The target was a probable molybdenum cofactor guanylyltransferase from Eubacteriales, or possibly one domain of it. Its binding site was a mostly helical patch bearing Arg139, Phe143, Thr146, Asn150 and Trp161, together with Arg137 on a strand and loop residues such as Arg91 and Asp152.

Target sequence: MKKHELTVQIMLGGPSKRMGTDKALVTLGGKTLLDRAVETWNHYGAGVQLSVGAPERKALAPAGTLAVADIYPDRGPLAGLHAGLRACTTRWMLLVGVNFPFLTPAQADTLVDAIGDADACVYTIDGVPQPLFGVYRKRCMSFAETMMLNGDYDIRNLLNWANTVYIPLEDTAPFRSVDTPADLEEAENLI

Starting design, a 63-residue minibinder with two helices at the interface: MLKGLTDDEKDLEFIKRFRESIAPFNKFLKRNSGKFSKKERKKLRFEFAKRFRKFFKENFEKN

Modelled complex:
């Protein structure tokens, strides 16, 4: 796969009660998690789009990014994947959660190089798939849509049922997440 | 079956076959909407997953 055949979708996630504010607007080292994600991924593929969930959150999109609202509301990350794949014009899409500020192009390159003709490629950590940092084939849009119409909203089931390449990850430091105030404190100590 | 096609044509044909494989199941669910108990809906989700996986096994040679 060539990178001009890949769109990056940054997943904002929903508002987080645990963080006391929208997770995308939480700051790390003086920048929002969203701004950090845009800086990391802006030049990785053919372009960047932003999964915002609800349409009113389109105002969060920085200049130069396309805001993509869910078509199937309140259906979690699978709905964001579906809407993103529908909107992207490339055969491939990299899904990146804003809560993973330490992932880099190097981790994405491994997935890009490994996916071949599969539907998805993701890392596993202790055997657990990491769907919010993965390469997905555009045709997964139809699989996700069919799942949601049949009452299945679990992106992990998409991975389990479709043709997925899994890459076991030994060094988990890049996957350090920011999901709670404690996570944010730890992340601040690392920068 | 997908040999000799461009990548775009392969994906379109794969999607078509996928939709055709699920269509009888979806038609059954639609015709009986609202007639299923909670237990029956759980069984139907299991059957959906089984058909989904069977389609991929039959229509994708290997990773």
């Amino acid at each position: 796969m060539k990178k001009h055949e890949l769109t990056v979708q940054i997943m904002l996630g929903g508002p987080s009660k645990r963080m006391g504010t929208d997770k995308a607007l939480v700051t790390l080292g003086g920048k929002t998690l969203l701004d950090r994600a845009v800086e990391t991924w802006n030049h990785y593929g053919a372009g960047v789009q932003l999964s915002v969930g609800a349409p009113e959150r389109k105002a969060l999109a920085p200049a130069g990014t396309l805001a993509v609202a869910d078509i199937y509301p309140d259906r979690g990350p699978l709905a964001g994947l579906h809407a993103g794949l529908r909107a992207c014009t490339t055969r491939w899409m990299l899904l990146v959660g804003v809560n993973f500020p330490f992932l880099t192009p190097a981790q994405a390159d491994t997935l890009v190089d490994a996916i071949g003709d599969a539907d998805a490629c993701v890392y596993t950590i202790d055997g657990v798939p990491q769907p919010l940092f993965g390469v997905y084939r555009k045709r997964c849009m139809s699989f996700a849509e069919t799942m949601m119409l049949n009452g299945d909203y679990d992106i992990r089931n998409l991975l389990n049922w479709a043709n997925t390449v899994y890459i076991p990850l030994e060094d988990t430091a890049p996957f350090r997440s920011v999901d709670t105030p404690a996570d944010l404190e730890e992340a601040e100590n690392l920068i | 079956m997908l040999k000799g096609l461009t990548d775009d044509e392969k994906d379109l044909e794969f999607i078509k076959r996928f939709r055709e494989s699920i269509a009888p199941f979806n038609k059954f669910l639609k015709r009986n909407s609202g007639k299923f108990s909670k237990k029956e809906r759980k069984k139907l989700r299991f059957e959906f997953a089984k058909r989904f996986r069977k389609f991929f096994k039959e229509n994708f040679e290997k990773n």

All structures and changes in binding described here were computed, not measured. Each step was compared with the parent, meaning the best design up to that point.

The first step was Asn26→Gln in the binder's first helix, where the asparagine hydrogen-bonded to target Asn150. This variant was predicted to bind about as tightly as the parent, which was kept. The longer glutamine only grazed target Thr146 and Asn150, so the hydrogen bond apparently mattered little here.

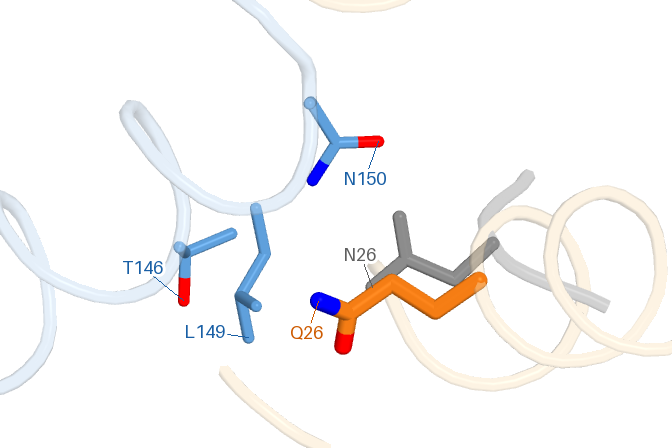
Asn26→Gln beside target Thr146, Leu149 and Asn150, with the old side chain gray, the new one orange and target residues blue. Each close-up shows one of several predicted models, with close polar atoms joined by dashes; a bond that most other predictions lack is treated as absent in the text.

Next came Asp7→Pro/Phe46→Leu. Asp7, in the first helix, lay against target Arg91, while Phe46, in the second, had no consistent target contact. The pair sharply reduced predicted binding and was dropped. The variant could not be placed reliably on the target. Proline removes a negative charge beside an arginine and constrains the backbone, making it a plausible culprit, but this step could not separate the substitutions.

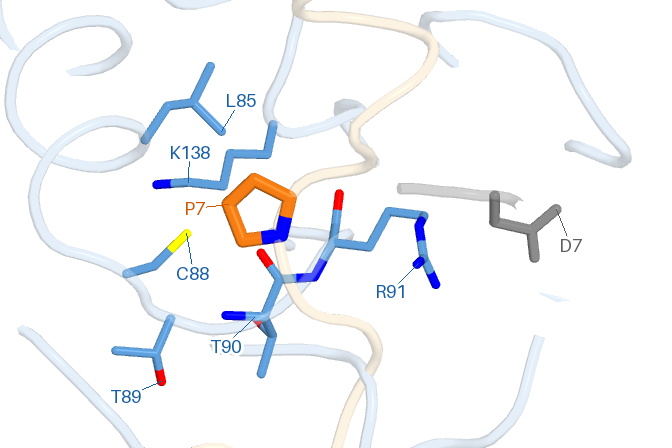
Asp7→Pro overlaid on the parent's pose, near target Thr89, Thr90, Arg91 and Lys138.

Phe14→Leu altered a first-helix ring that rested on target Arg139 and Phe143. The modelled interface bound worse, so phenylalanine stayed. Leucine still reached Arg139 but not Phe143, and binder Arg19 lost its hydrogen bond to target Ser142. Binder Lys10 gained a salt bridge to target Asp117, though binder Asp7 also came close to that acid. A broad aromatic ring probably spanned the arginine and phenylalanine better than a smaller, branched side chain could.

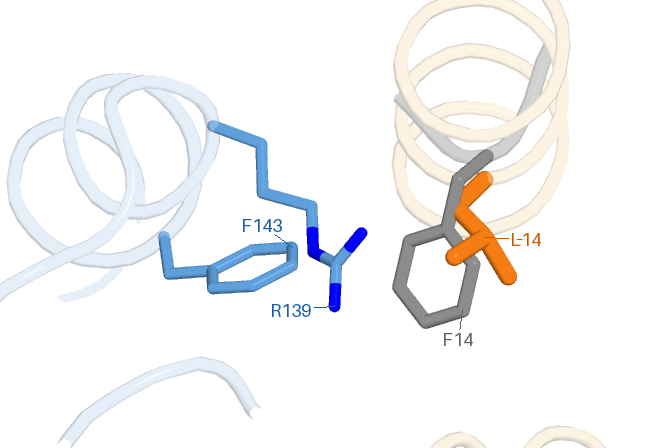
Phe14→Leu with target Arg139 and Phe143.

Lys62→Thr changed a loop residue near the binder's C-terminus that had no regular contact with the target. Computed binding was about the same, and the parent stood. Threonine made no lasting contact either, consistent with a position outside the interface.

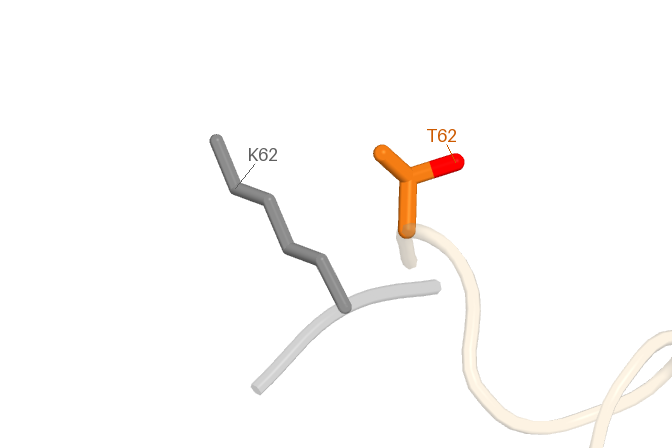
Lys62→Thr, with the parent overlaid on the new pose and no target residue near enough to draw.

Phe56→Met replaced a second-helix ring that nestled against target Phe143, Trp161 and Ala162. It weakened predicted binding and was not kept. Methionine touched only Phe143, and binder Phe52 lost target Met147, although small contacts appeared elsewhere. In this pose, the flexible chain seemed a poor stand-in for a ring among the target's aromatics.

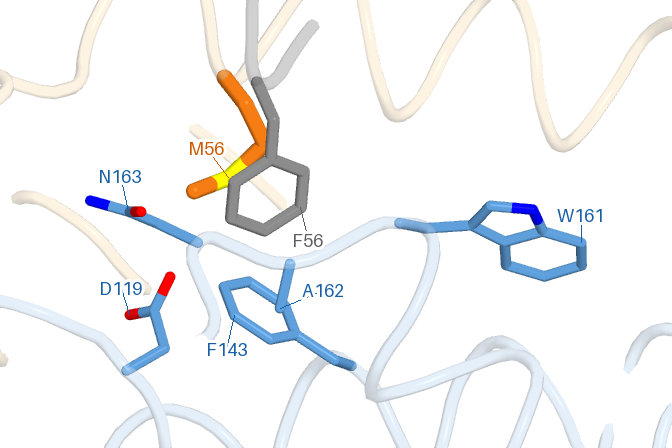
Phe56→Met near target Phe143, Trp161, Ala162 and Asn163.

Asp11→Ser changed a first-helix residue that formed salt bridges with target Arg91, Arg137 and Arg139. The interface was predicted to bind far worse, and aspartate was retained. No dependable pose emerged. A neutral hydroxyl cannot balance a cluster of positive charges, so the likely explanation was the loss of an electrostatic anchor.

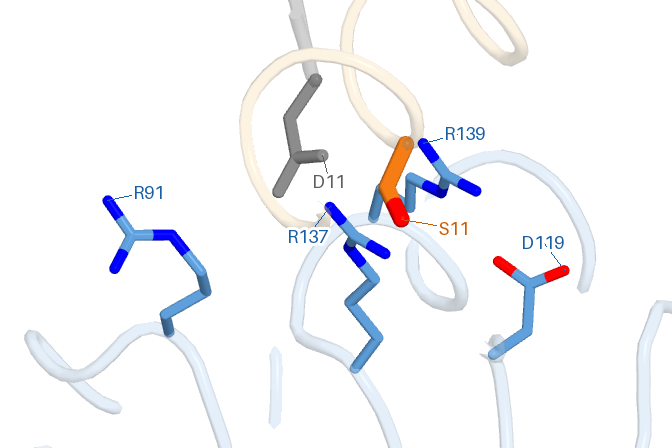
Asp11→Ser overlaid on the parent's pose, among target Arg91, Asp119, Arg137 and Arg139.

The next step was Phe56→His/Phe60→Trp, both in the second helix. Phe56 sat against target Phe143, Trp161 and Ala162, and Phe60 against Asn163. This variant was predicted to bind more tightly and became the parent.

The binder shifted on the target, leaving His56 just brushing Arg139 and Trp60 without a stable contact. In the first helix, Asp11, Ile15 and Phe18 gained packing against target Arg91, Met141 and Ser142, respectively. Phe18 left target Thr146, and the hydrogen bonds from binder Arg19 and Asn26 disappeared. The benefit may have come from this reseating, which also suggested that Phe56 had been useful only in the earlier pose. Neither substitution could be credited alone.

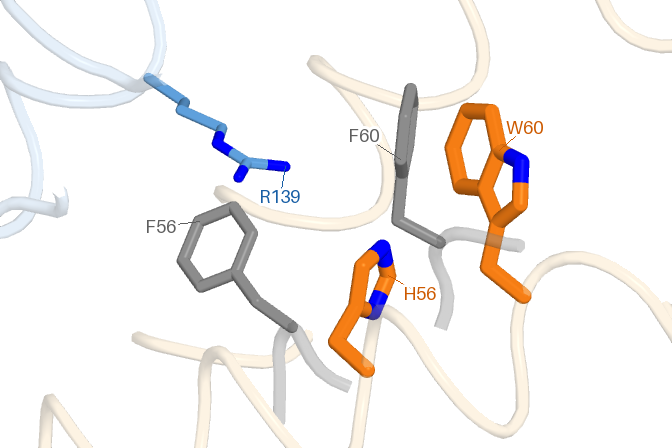
Phe56→His/Phe60→Trp near target Arg139, with the previous binder overlaid on the new pose.

Asp7→Pro was then tried by itself. In this parent, Asp7 packed against target Arg91 and formed a salt bridge with it, while also lying near target Glu5. Predicted binding fell steeply, and the substitution was discarded. Again no reliable pose was found, so proline alone was enough to do the damage in this background. The lost charge, the constrained backbone or both could have been responsible.

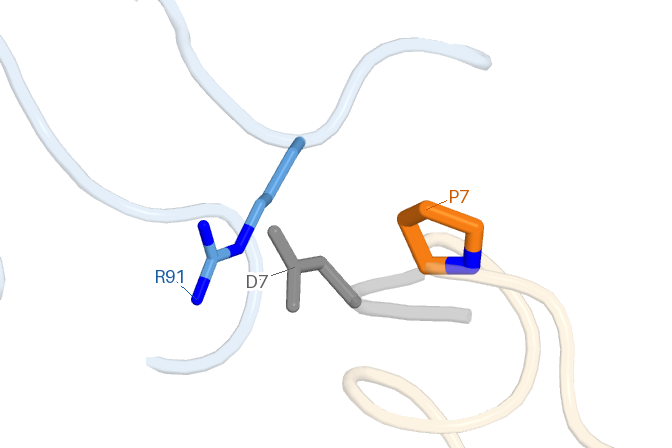
Asp7→Pro overlaid on the parent's pose beside target Arg91.

Asp8→Glu/Arg45→Glu changed both helices. Asp8 only skimmed target Arg91, whereas Arg45 hydrogen-bonded to target Asn150 and lay against it and Trp161. The computed interface bound better, and both substitutions were carried forward.

Glu8 made only a glancing contact with target Thr89. Glu45 kept the hydrogen bond and the Trp161 contact, though it sat near the like-charged target Asp152. Binder Asn26 regained its bond to Asn150, while binder Arg19 lost a salt bridge to target Glu145 and Ile22 lost Trp161. These mixed changes did not show which substitution helped.

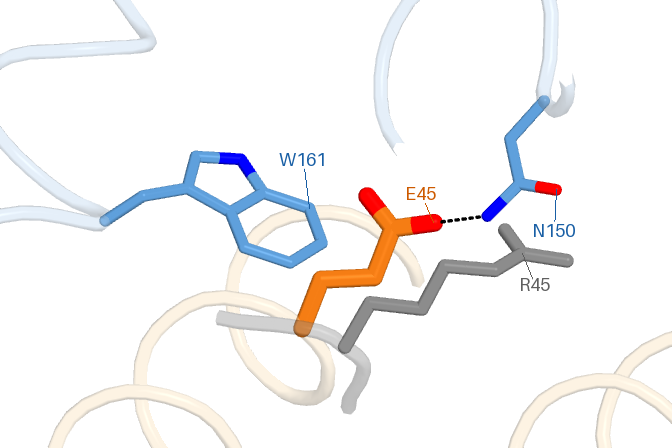
Arg45→Glu with target Asn150 and Trp161.

Asp11→Glu lengthened the binder acid that paired with target Arg91, Arg137 and Arg139. The variant was expected to bind much less tightly and was set aside. Glutamate kept Arg137 and Arg139 but lost Arg91. Despite some new packing elsewhere, binder Ile15 also lost target Arg139, and Phe46 lost target Asn157 and Trp161. Taken with the serine result, this suggested that the arginine cluster needed both the charge and the short reach of aspartate.

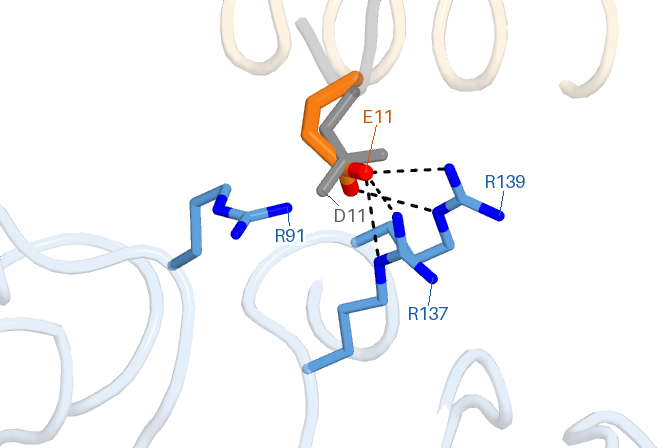
Asp11→Glu among target Arg91, Arg137 and Arg139.

Glu45→Arg restored the starting residue in place of the glutamate that hydrogen-bonded to target Asn150, touched Trp161 and lay near Asp152. It lowered predicted binding, so Glu45 stayed. Arginine contacted Asn150 and Trp161 as before, and binder Asn26 lost its hydrogen bond. Because Glu8 was still present, this supported a contribution from position 45 to the earlier gain. Arginine's length or charge may have been awkward in a helix already rich in basic residues.

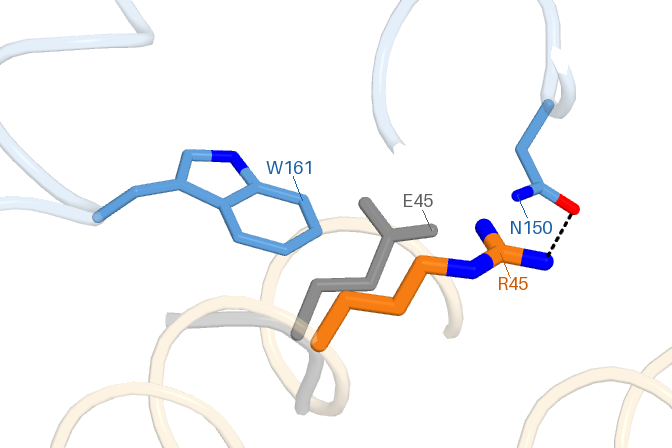
Glu45→Arg with target Asn150 and Trp161.

Phe18→Gln/Glu61→Asp followed. Phe18, in the first helix, pressed against target Ser142, Phe143 and Trp161. Glu61, in the second, formed a salt bridge with target Arg139 and lay near Asp117. The predicted interface was far weaker, and the pair was rejected. With no trustworthy pose, the cause was uncertain: glutamine may have failed to cover the aromatic patch, or the shorter acid may have missed Arg139.

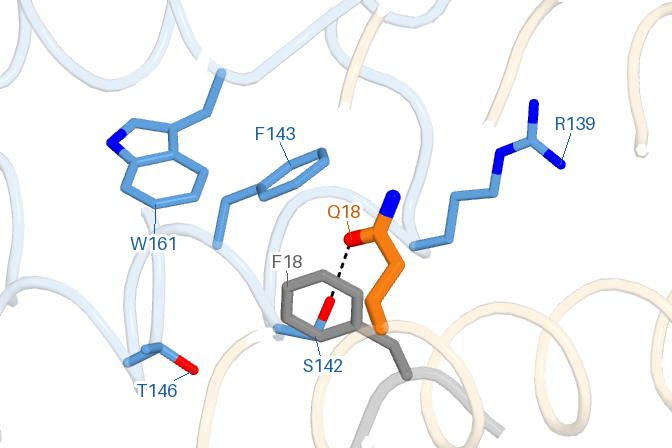
Phe18→Gln near target Ser142, Phe143, Thr146 and Trp161.

Glu45→His put an imidazole where glutamate had met target Asn150 and Trp161, close to Asp152. The variant was modelled as binding about as tightly as the parent, which remained in place. Histidine packed against Asn150 and Trp161 without the hydrogen bond, and binder Arg19 and Arg53 gained salt bridges to target Glu145 and Asp119, respectively. Binder Asn26 lost its hydrogen bond here too, so that loss alone could not explain arginine's result. Position 45 apparently did not require a negative charge.

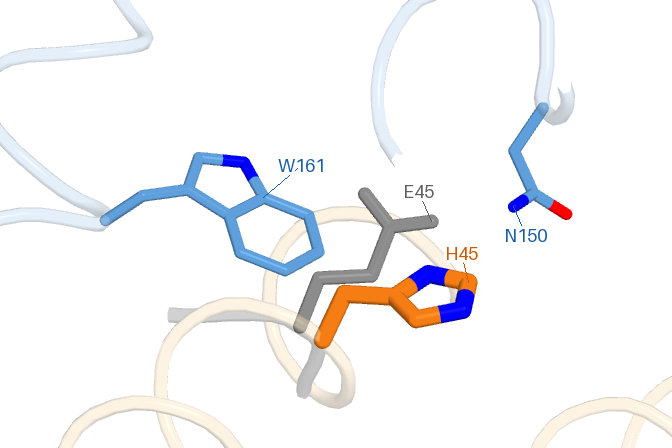
Glu45→His with target Asn150 and Trp161.

In Phe14→Tyr/Ala49→Glu, the original phenylalanine lay on target Arg139 and Phe143, and the second-helix alanine on target Trp161. Together the substitutions greatly reduced computed binding and were dropped. The variant had no convincing pose. Forcing a larger, charged residue against the tryptophan could have been costly, as could burying tyrosine's hydroxyl, but neither was tested alone.

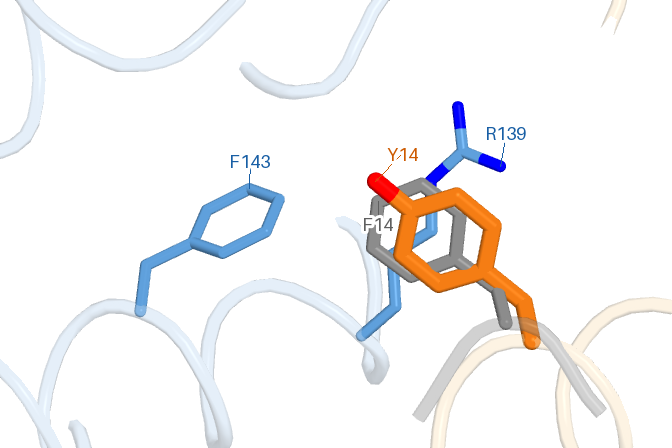
Phe14→Tyr with target Arg139 and Phe143.

Glu13→Leu changed a first-helix residue with no persistent target contact. The interface was predicted to bind better, and this variant became the parent. Leucine also stayed clear of the target, and the only added contact was binder Asp11 packing against target Arg139. Leucine may have steadied the helix carrying Asp11 and Phe14, but the contacts did not establish why it helped.

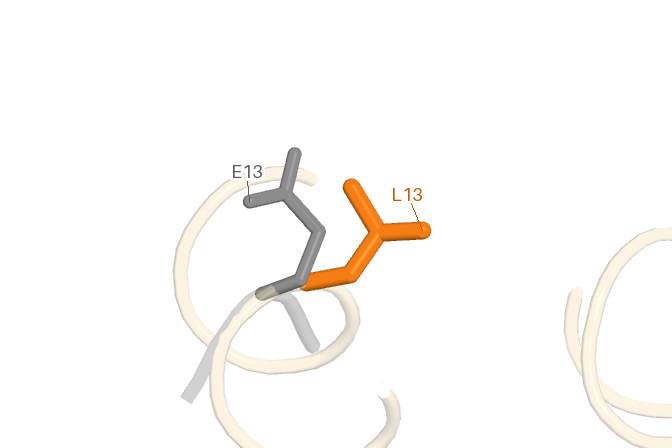
Glu13→Leu, with no target residue near enough to draw.

The best design overall therefore carried Asp8→Glu/Glu13→Leu/Arg45→Glu/Phe56→His/Phe60→Trp. It was predicted to bind far better than the start, with a confidently modelled interface.

Final sequence: MLKGLTDEEKDLLFIKRFRESIAPFNKFLKRNSGKFSKKERKKLEFEFAKRFRKFHKENWEKN

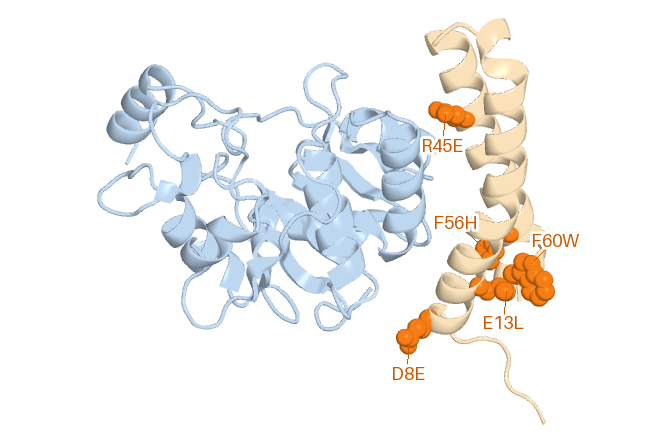
The final complex, with the target pale blue, the binder pale orange and side chains that differ from the start shown as orange spheres.

For this target, the predictions favored acids facing the arginine cluster, above all aspartate at binder position 11, with Asp7 beside target Arg91. Next to that, they favored nonpolar cover for target Arg139, Phe143 and Trp161, supplied by binder Phe14, Ile15, Phe18, Ile22, Phe46 and Ala49, although only Phe14 was varied alone. At the edges, the final model paired binder Glu61 with target Arg139 and Lys42 with target Asp152, and laid Arg53 against target Phe143 and the Trp161 backbone.

Glutamate or histidine suited binder position 45, and positions 26 and 62 tolerated the changes tried. Leu13 and the His56/Trp60 pair were favored despite making little or no direct contact. The predictions argued against serine or glutamate at 11, proline at 7, leucine at 14, arginine at 45 and, in the starting pose, methionine at 56. On evidence from paired substitutions only, they also discouraged adding polar groups at 14, 18 or 49.